The starting design is a 76-residue minibinder that lays two helices against a START domain-containing protein from Colletotrichum. All structures and outcomes described here are computed predictions that have not been verified by measurement.

Target sequence: MFHGLLTHALLAALTLASHVDAARVLIGYRVVDEREAAIINRMKRIFRDPDYDVWAEFRGGAQTGLGVYLSGRLDAWHSTSDNWQCYVEADEARLDATPKVWIPKWLPTRPGAKRIELWNSQEGDIQNYVASQLKPGEDKHNALRLSYISLMEPNEQLLIPTSMAQNNALDFYAKCFKTLEEVRQHHSGTVNYDSWTKQRGRKAGRKDP

Starting binder sequence: DRVDPGELKRDTKELMKLRRELKKMGKEIEKAQDAGKSYEELGKEFGEHMKLYKKTYKLYFKVLRKTRQYIRELNQ

Here is the predicted structure of the unmutated complex.
Amino acid sequence: MFHGLLTHALLAALTLASHVDAARVLIGYRVVDEREAAIINRMKRIFRDPDYDVWAEFRGGAQTGLGVYLSGRLDAWHSTSDNWQCYVEADEARLDATPKVWIPKWLPTRPGAKRIELWNSQEGDIQNYVASQLKPGEDKHNALRLSYISLMEPNEQLLIPTSMAQNNALDFYAKCFKTLEEVRQHHSGTVNYDSWTKQRGRKAGRKDP
Amino acid sequence: DRVDPGELKRDTKELMKLRRELKKMGKEIEKAQDAGKSYEELGKEFGEHMKLYKKTYKLYFKVLRKTRQYIRELNQ
């Protein structure tokens, strides 16, 4: 009789501990200006101002499309004293359920055909590649994009498409600090993107034959 | 204060110049890497590329803000 009450209390405690432990995992790091850092720290999630998409298009395209870029390694991007350093986490279950598409520098073409560069191409062209690598029923607007960082290979980056960032699709958590050392007190590891589930596409960069 | 259309035109022209320079510098770095230069050997070039990027970024958002303000002023 009294064993039943203790067992229910213990199961309830274990259930509560499970909910807390299964919250979020690190997915990358970001260097931002002070304005974006303040917004991120207030919202406690990633933020994508559409004006940055217009800037990306103006400067000749973003490497793997429009959205929020995270580096896999802390200190992968150059920064100055007026930049802020952020870490970003996502809900583990939602991340595991989400397709990830590696974006190669070159479109796969027939042998002998002229190579077509996918990096820095129009968002529509990158979306078409993403769709071509997804399984039936998967949505190109709800797939993460992975690549090497152009000019900084073999460093890797994650693109969270603008719609996923705006809709908080993976229950993101983010926090920004003035210094790398402050970020290191929370996270310092390199994200192992190769270990993630539901990977699609081809992991290739500038030396892709 | 009201937007000076002459200043806006000059800033837009400068912005287009910086955009061309930024693109050129990125391509030169890529070419040097393809020719075998290491990341460490290109440290100065990466630094200059970052400086130009920040200058272009700052001017871009200045021009964007002023263009939006100018349009609002014309609609009054």

Much of the interface centres on one target helix. From binder helix 1, Leu15, Met16 and Arg19 gather around the target's Phe58. From binder helix 2, Tyr53, Thr56, Tyr57, Tyr60 and Phe61 surround the target's Trp55, while Leu64 and Arg68 meet its Asp51. Target loops provide the remaining contacts: Leu151 lies against the binder's Ile29, Glu30, Gln33 and Phe46, and the stretch from His78 to Asn83 meets the binder's Tyr39, Phe46, Met50 and Lys54.

Each mutant is built from the best design so far, called the reference, and compared with it. Substitutions always refer to binder positions.

The first mutant combines Y53V and R68Y, both in helix 2, and is predicted to underperform the reference. In the starting design, Tyr53 hydrogen-bonds to the target's Trp55 and rests against Trp55 and Arg59, while Arg68 forms a salt bridge with the target's Asp51. Valine has neither the reach nor the hydroxyl of tyrosine, and tyrosine cannot supply arginine's charge. Either loss could matter, but the mutant has no reliable modelled placement, so its new contacts are unknown. Neither substitution is kept.

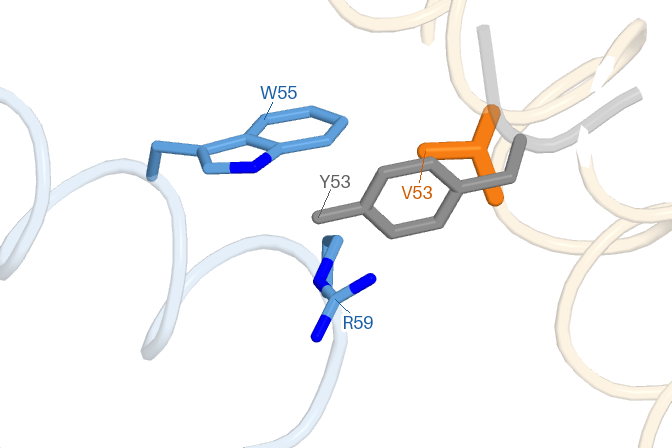
Y53V beside target Trp55 and Arg59, with the old side chain in gray, the new one in orange and target residues in blue. Dashes in these pictures mark polar contacts in a single prediction; the description keeps to bonds found in a majority of the models.

For R19F in helix 1 together with F61Q in helix 2, the predicted binding outlook is negative. Arg19 lies against the target's Phe58 and hydrogen-bonds to its backbone, a bond that a phenylalanine side chain cannot make. Phe61 covers the target's Asp51, Tyr52 and Trp55, a largely aromatic patch that polar glutamine may suit less well. The mutant's position on the target is uncertain, and the cost cannot be divided between the two substitutions. The reference stays.

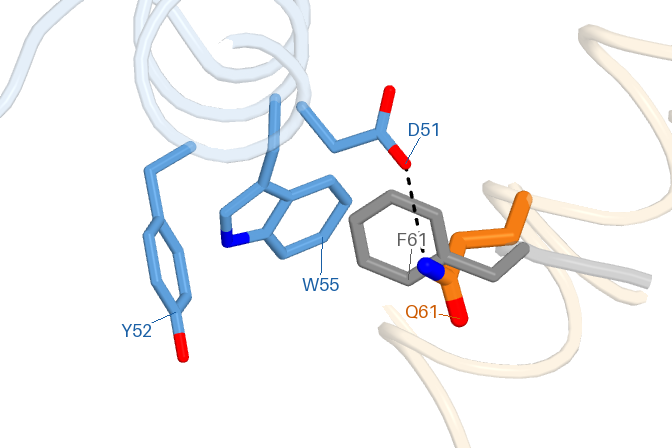
F61Q shown with target Asp51, Tyr52 and Trp55.

Y57W, in helix 2, is predicted to leave affinity for the target about as it is. Tyr57 hydrogen-bonds to the target's Asp33 and Tyr52 and sits against Tyr52 and Trp55. Tryptophan retains the contact with both rings but makes neither bond. This suggests that the bonds add little, or that the larger ring makes up for them. The substitution is not carried forward.

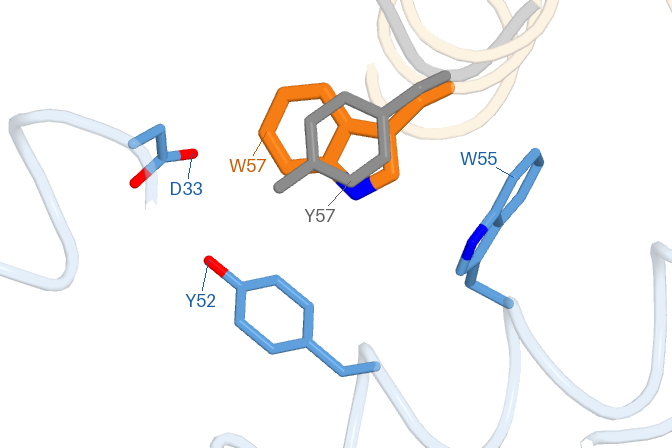
Y57W shown with target Asp33, Tyr52 and Trp55.

L15K, in helix 1, roughly matches the reference in the predictions. Both leucine and lysine lie against the target's Phe58. Lysine carries its charge at the end of a long hydrocarbon stem, which can probably stand in for leucine beside an aromatic ring. With no clear gain, Leu15 stays.

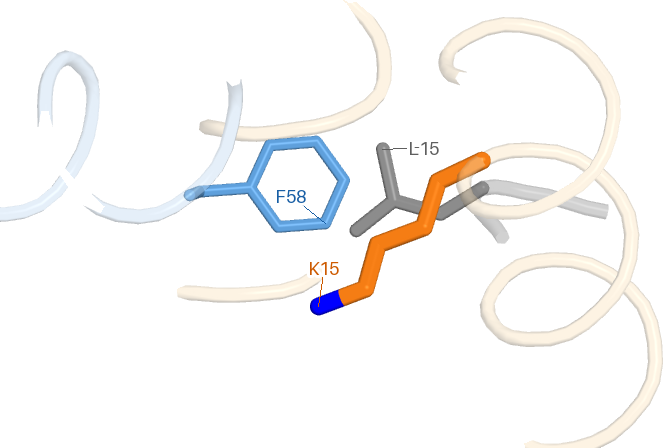
L15K shown with target Phe58.

Y53K has a negative computed binding outlook. This time the helix 2 tyrosine is replaced alone, so the decline can be assigned to position 53. No dependable arrangement of the complex emerges to show where lysine goes. Plausibly, a flexible chain replaces the ring poorly against the target's Trp55, and its positive charge is unwelcome beside the target's Arg59. The mutant is set aside.

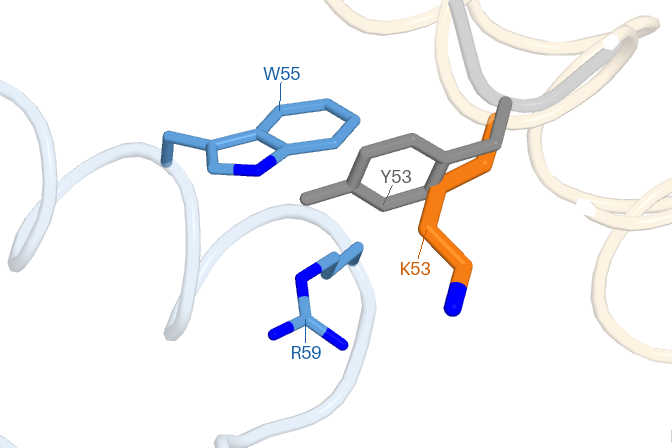
Y53K shown with target Trp55 and Arg59.

Y53Q is expected to weaken affinity for the target. Glutamine is neutral and can form hydrogen bonds, yet this mutant also cannot be placed with confidence. Charge repulsion therefore cannot explain all the results at this position. What valine, lysine and glutamine all lack is the broad, hydroxyl-bearing ring that spans the target's Trp55 and Arg59, which makes its loss the likelier common cause. Tyr53 remains.

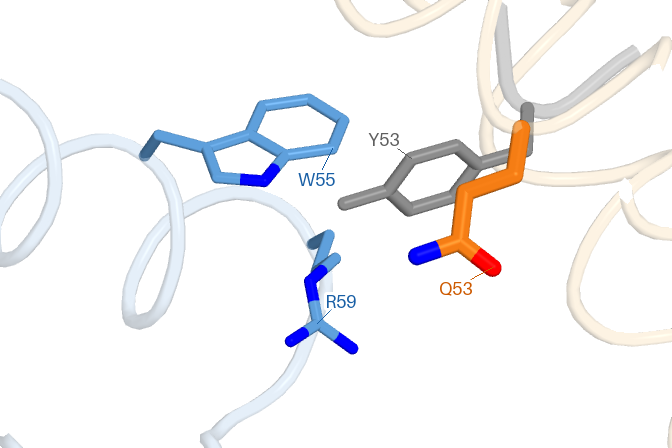
Y53Q shown with target Trp55 and Arg59.

K54Y, in helix 2, is predicted to stand about level with the reference. Lys54 touches the target's Thr80, hydrogen-bonds to Thr80 and Asn83, and forms a salt bridge with Asp82. Tyrosine engages only the target's Asn83, through packing and a hydrogen bond. Polar groups give up favorable interactions with water when they pair, so the lysine network may be worth less than it appears. The reference keeps Lys54.

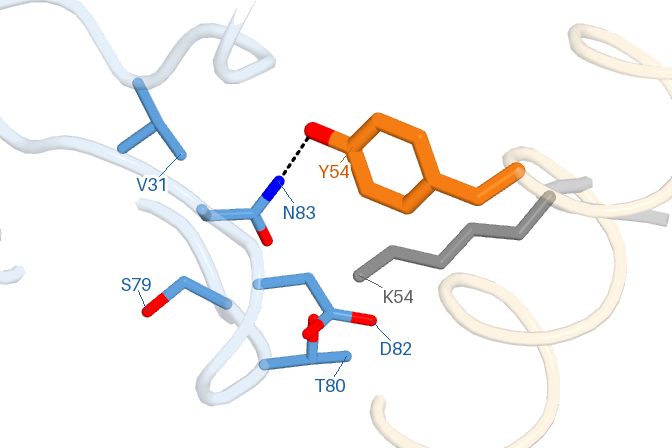
K54Y shown with target Val31, Ser79, Thr80, Asp82 and Asn83.

Pairing Y53R with F61D, both in helix 2, gives an unfavorable predicted outlook for binding. The mutant removes two rings that contact the target's Trp55. Arginine would also bring a positive charge near the target's Arg59, and aspartate a negative one near its Asp51. These are inferences from the reference, since the mutant's own geometry is too uncertain to read, and the share due to F61D is unknown. Both substitutions are dropped.

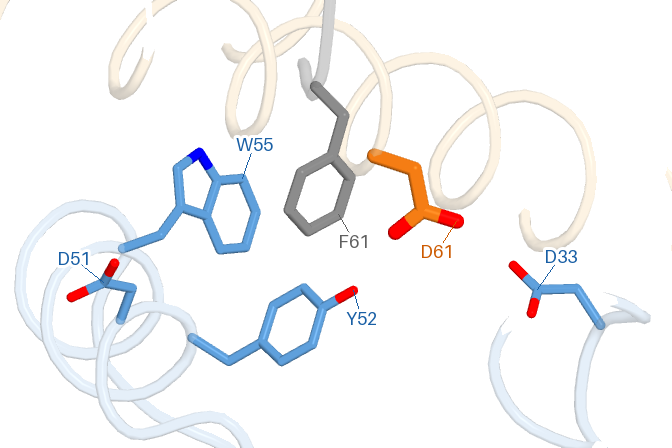
F61D shown with target Asp33, Asp51, Tyr52 and Trp55.

F46M, in helix 2, leaves modelled affinity essentially unchanged. Phe46 lies against the target's His78 and Leu151, whereas methionine keeps Leu151 and exchanges His78 for Met152. One hydrophobic contact seems to serve about as well as another among these loops, with no evident need for a ring. The substitution is not adopted.

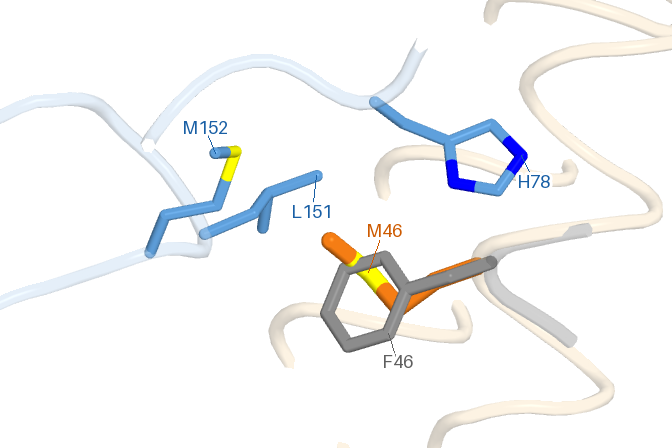
F46M shown with target His78, Leu151 and Met152.

Y60F, in helix 2, is predicted to outperform the reference by a wide margin. Both rings sit against the target's Val54, Trp55 and Phe58, so the contacts alone do not explain the gain. The only chemical difference is the hydroxyl, which has no hydrogen-bond partner on the target. A reasonable inference is that holding this polar group against a hydrophobic patch carries a cost, which phenylalanine avoids while keeping the packing. This mutant becomes the reference.

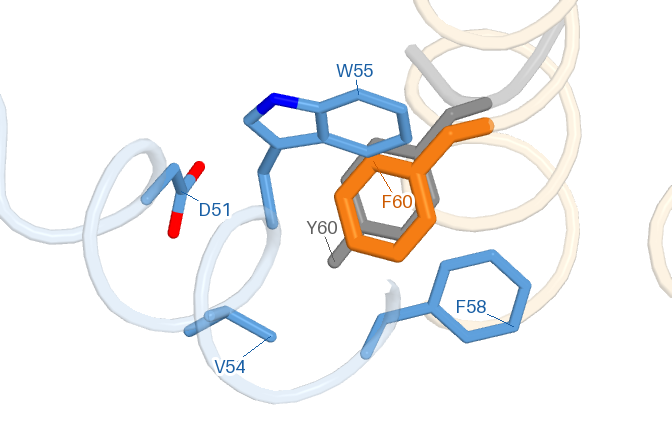
Y60F shown with target Asp51, Val54, Trp55 and Phe58.

With Y57E added, the predicted binding outlook is positive. In the current reference, Tyr57 hydrogen-bonds to the target's Tyr52 and touches Tyr52 and Trp55. Glutamate gives up Tyr52, stays against Trp55 and gains a hydrogen bond to it. A carboxylate is a good acceptor for the NH of a tryptophan ring, and that pairing may be worth more here than the aromatic bulk offered by tyrosine or tryptophan. The reference now carries Y57E and Y60F.

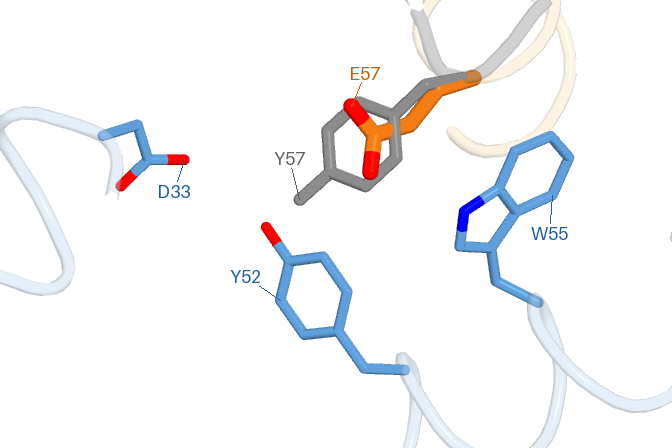
Y57E shown with target Asp33, Tyr52 and Trp55.

M50D, in helix 2, is expected to leave affinity much as it is. Met50 rests on the target's His78, while the shorter aspartate only grazes it. That so different a side chain is tolerated suggests that this contact contributes little. Met50 is retained.

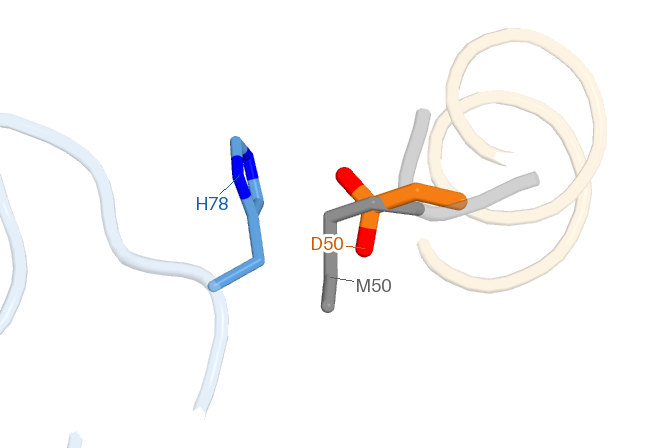
M50D shown with target His78.

The mutant with Q33W in helix 1 and F60V in helix 2 is predicted to fall far below the reference. Tryptophan keeps the contacts of Gln33 with the target's Leu151 and Arg206 but loses the hydrogen bond to the Leu151 backbone. Valine still touches the target's Trp55 and Phe58 but no longer reaches Val54, which the binder's Leu64 now contacts.

Elsewhere, binder Phe61 leaves target Trp55, binder Met50 leaves target His78, and binder Lys54 loses its bond to target Asn83. The binder's Glu30 also comes near the like-charged target Glu117. A small side chain at position 60 may loosen the aromatic cluster, but Q33W could contribute too, and neither is tested alone. The reference stands.

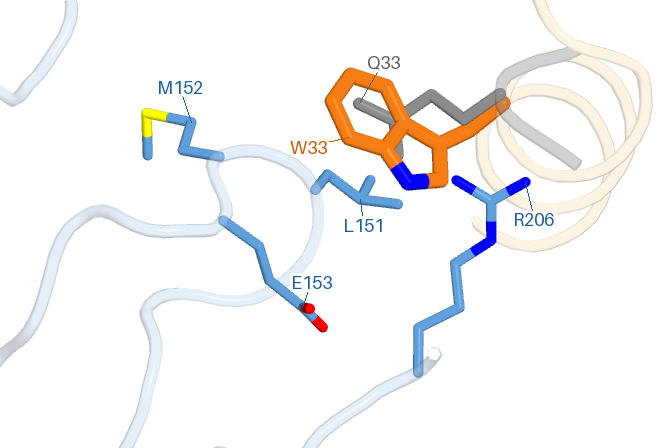
Q33W shown with target Leu151, Met152, Glu153 and Arg206.

For L15I with I29L, both in helix 1, the computed binding outlook is neutral. Position 15 still meets the target's Phe58 and position 29 its Leu151, as might be expected when side chains keep their size and change only their branching. Binder Lys54 loses its hydrogen bonds to target Thr80 and Asn83, and binder Glu30 approaches target Glu117, without a clear net cost. The pair is not carried forward.

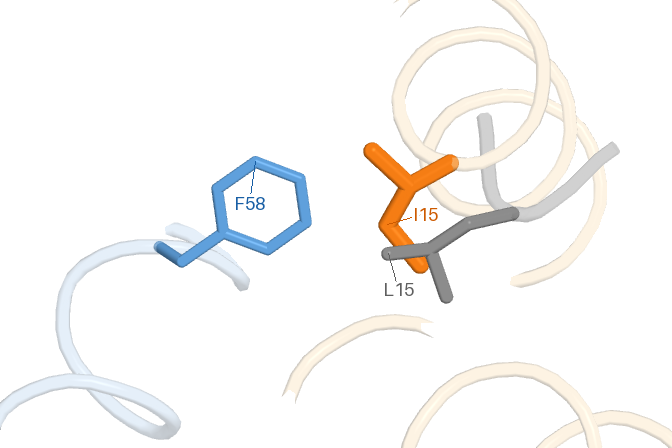
L15I shown with target Phe58.

K23I in helix 1, combined with F46I in helix 2, improves predicted affinity for the target. Lys23 has no consistent contact with the target, but isoleucine there settles against the target's Arg59, whose side chain offers a hydrocarbon stem as well as a charge. At position 46, isoleucine gives up phenylalanine's contact with target Leu151, and the binder's Tyr39 now packs against that residue.

Binder Lys54 again loses its bonds to target Thr80 and Asn83, and binder Glu30 again nears target Glu117. Both shifts also occur in the preceding neutral mutant, so the new packing is the more plausible source of the gain, although neither substitution can be credited alone. Both are kept.

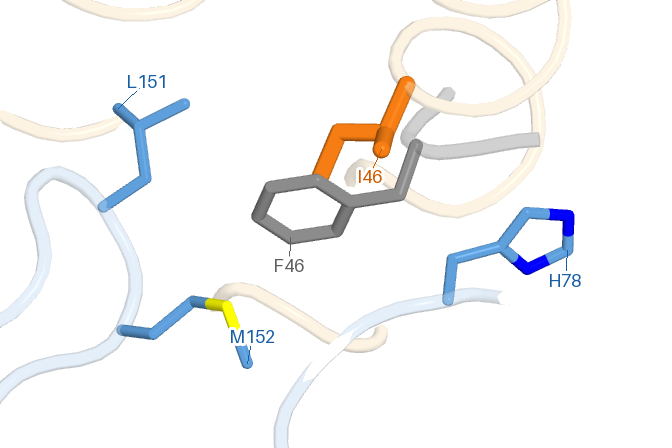
F46I shown with target His78, Leu151 and Met152.

The best design overall carries K23I, F46I, Y57E and Y60F. It is predicted to bind far better than the starting design, and its interface is modelled with confidence.

Final binder sequence: DRVDPGELKRDTKELMKLRRELIKMGKEIEKAQDAGKSYEELGKEIGEHMKLYKKTEKLFFKVLRKTRQYIRELNQ

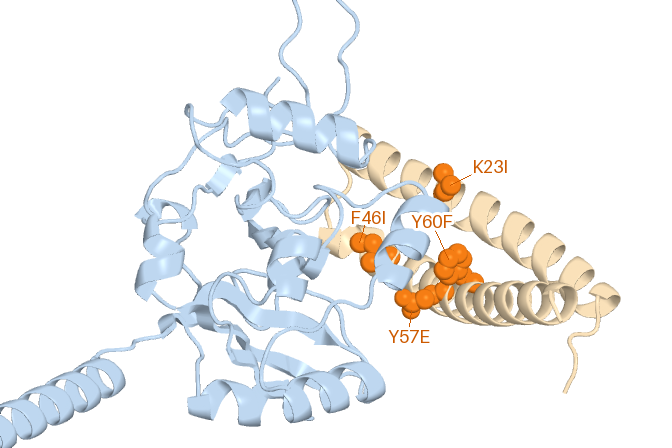
The whole final complex, with the target in pale blue, the binder in pale orange and the side chains that differ from the start as orange spheres.

The predictions favor a binder that encloses Trp55 and Phe58 on the target helix. At binder position 53 they favor tyrosine, which in the final design both contacts and hydrogen-bonds to the target's Trp55 and Arg59. Position 60 does best with phenylalanine's nonpolar ring, and position 57 with glutamate as a hydrogen-bond acceptor for target Trp55. The binder's Arg19, Gln33, Phe61 and Arg68 are prudent to keep, and hydrophobic Ile23 is favored alongside Ile46, though the evidence for all of these comes from paired substitutions.

Binder positions 15, 29, 46, 50 and 54 appear more forgiving of the substitutions tried. The predictions argue against exchanging Tyr53 for a flexible polar or charged side chain, and against a hydroxyl on the ring at position 60. More tentatively, they disfavor shrinking position 60 or placing a polar or acidic residue at position 61, where the target presents Asp51 and two aromatic rings.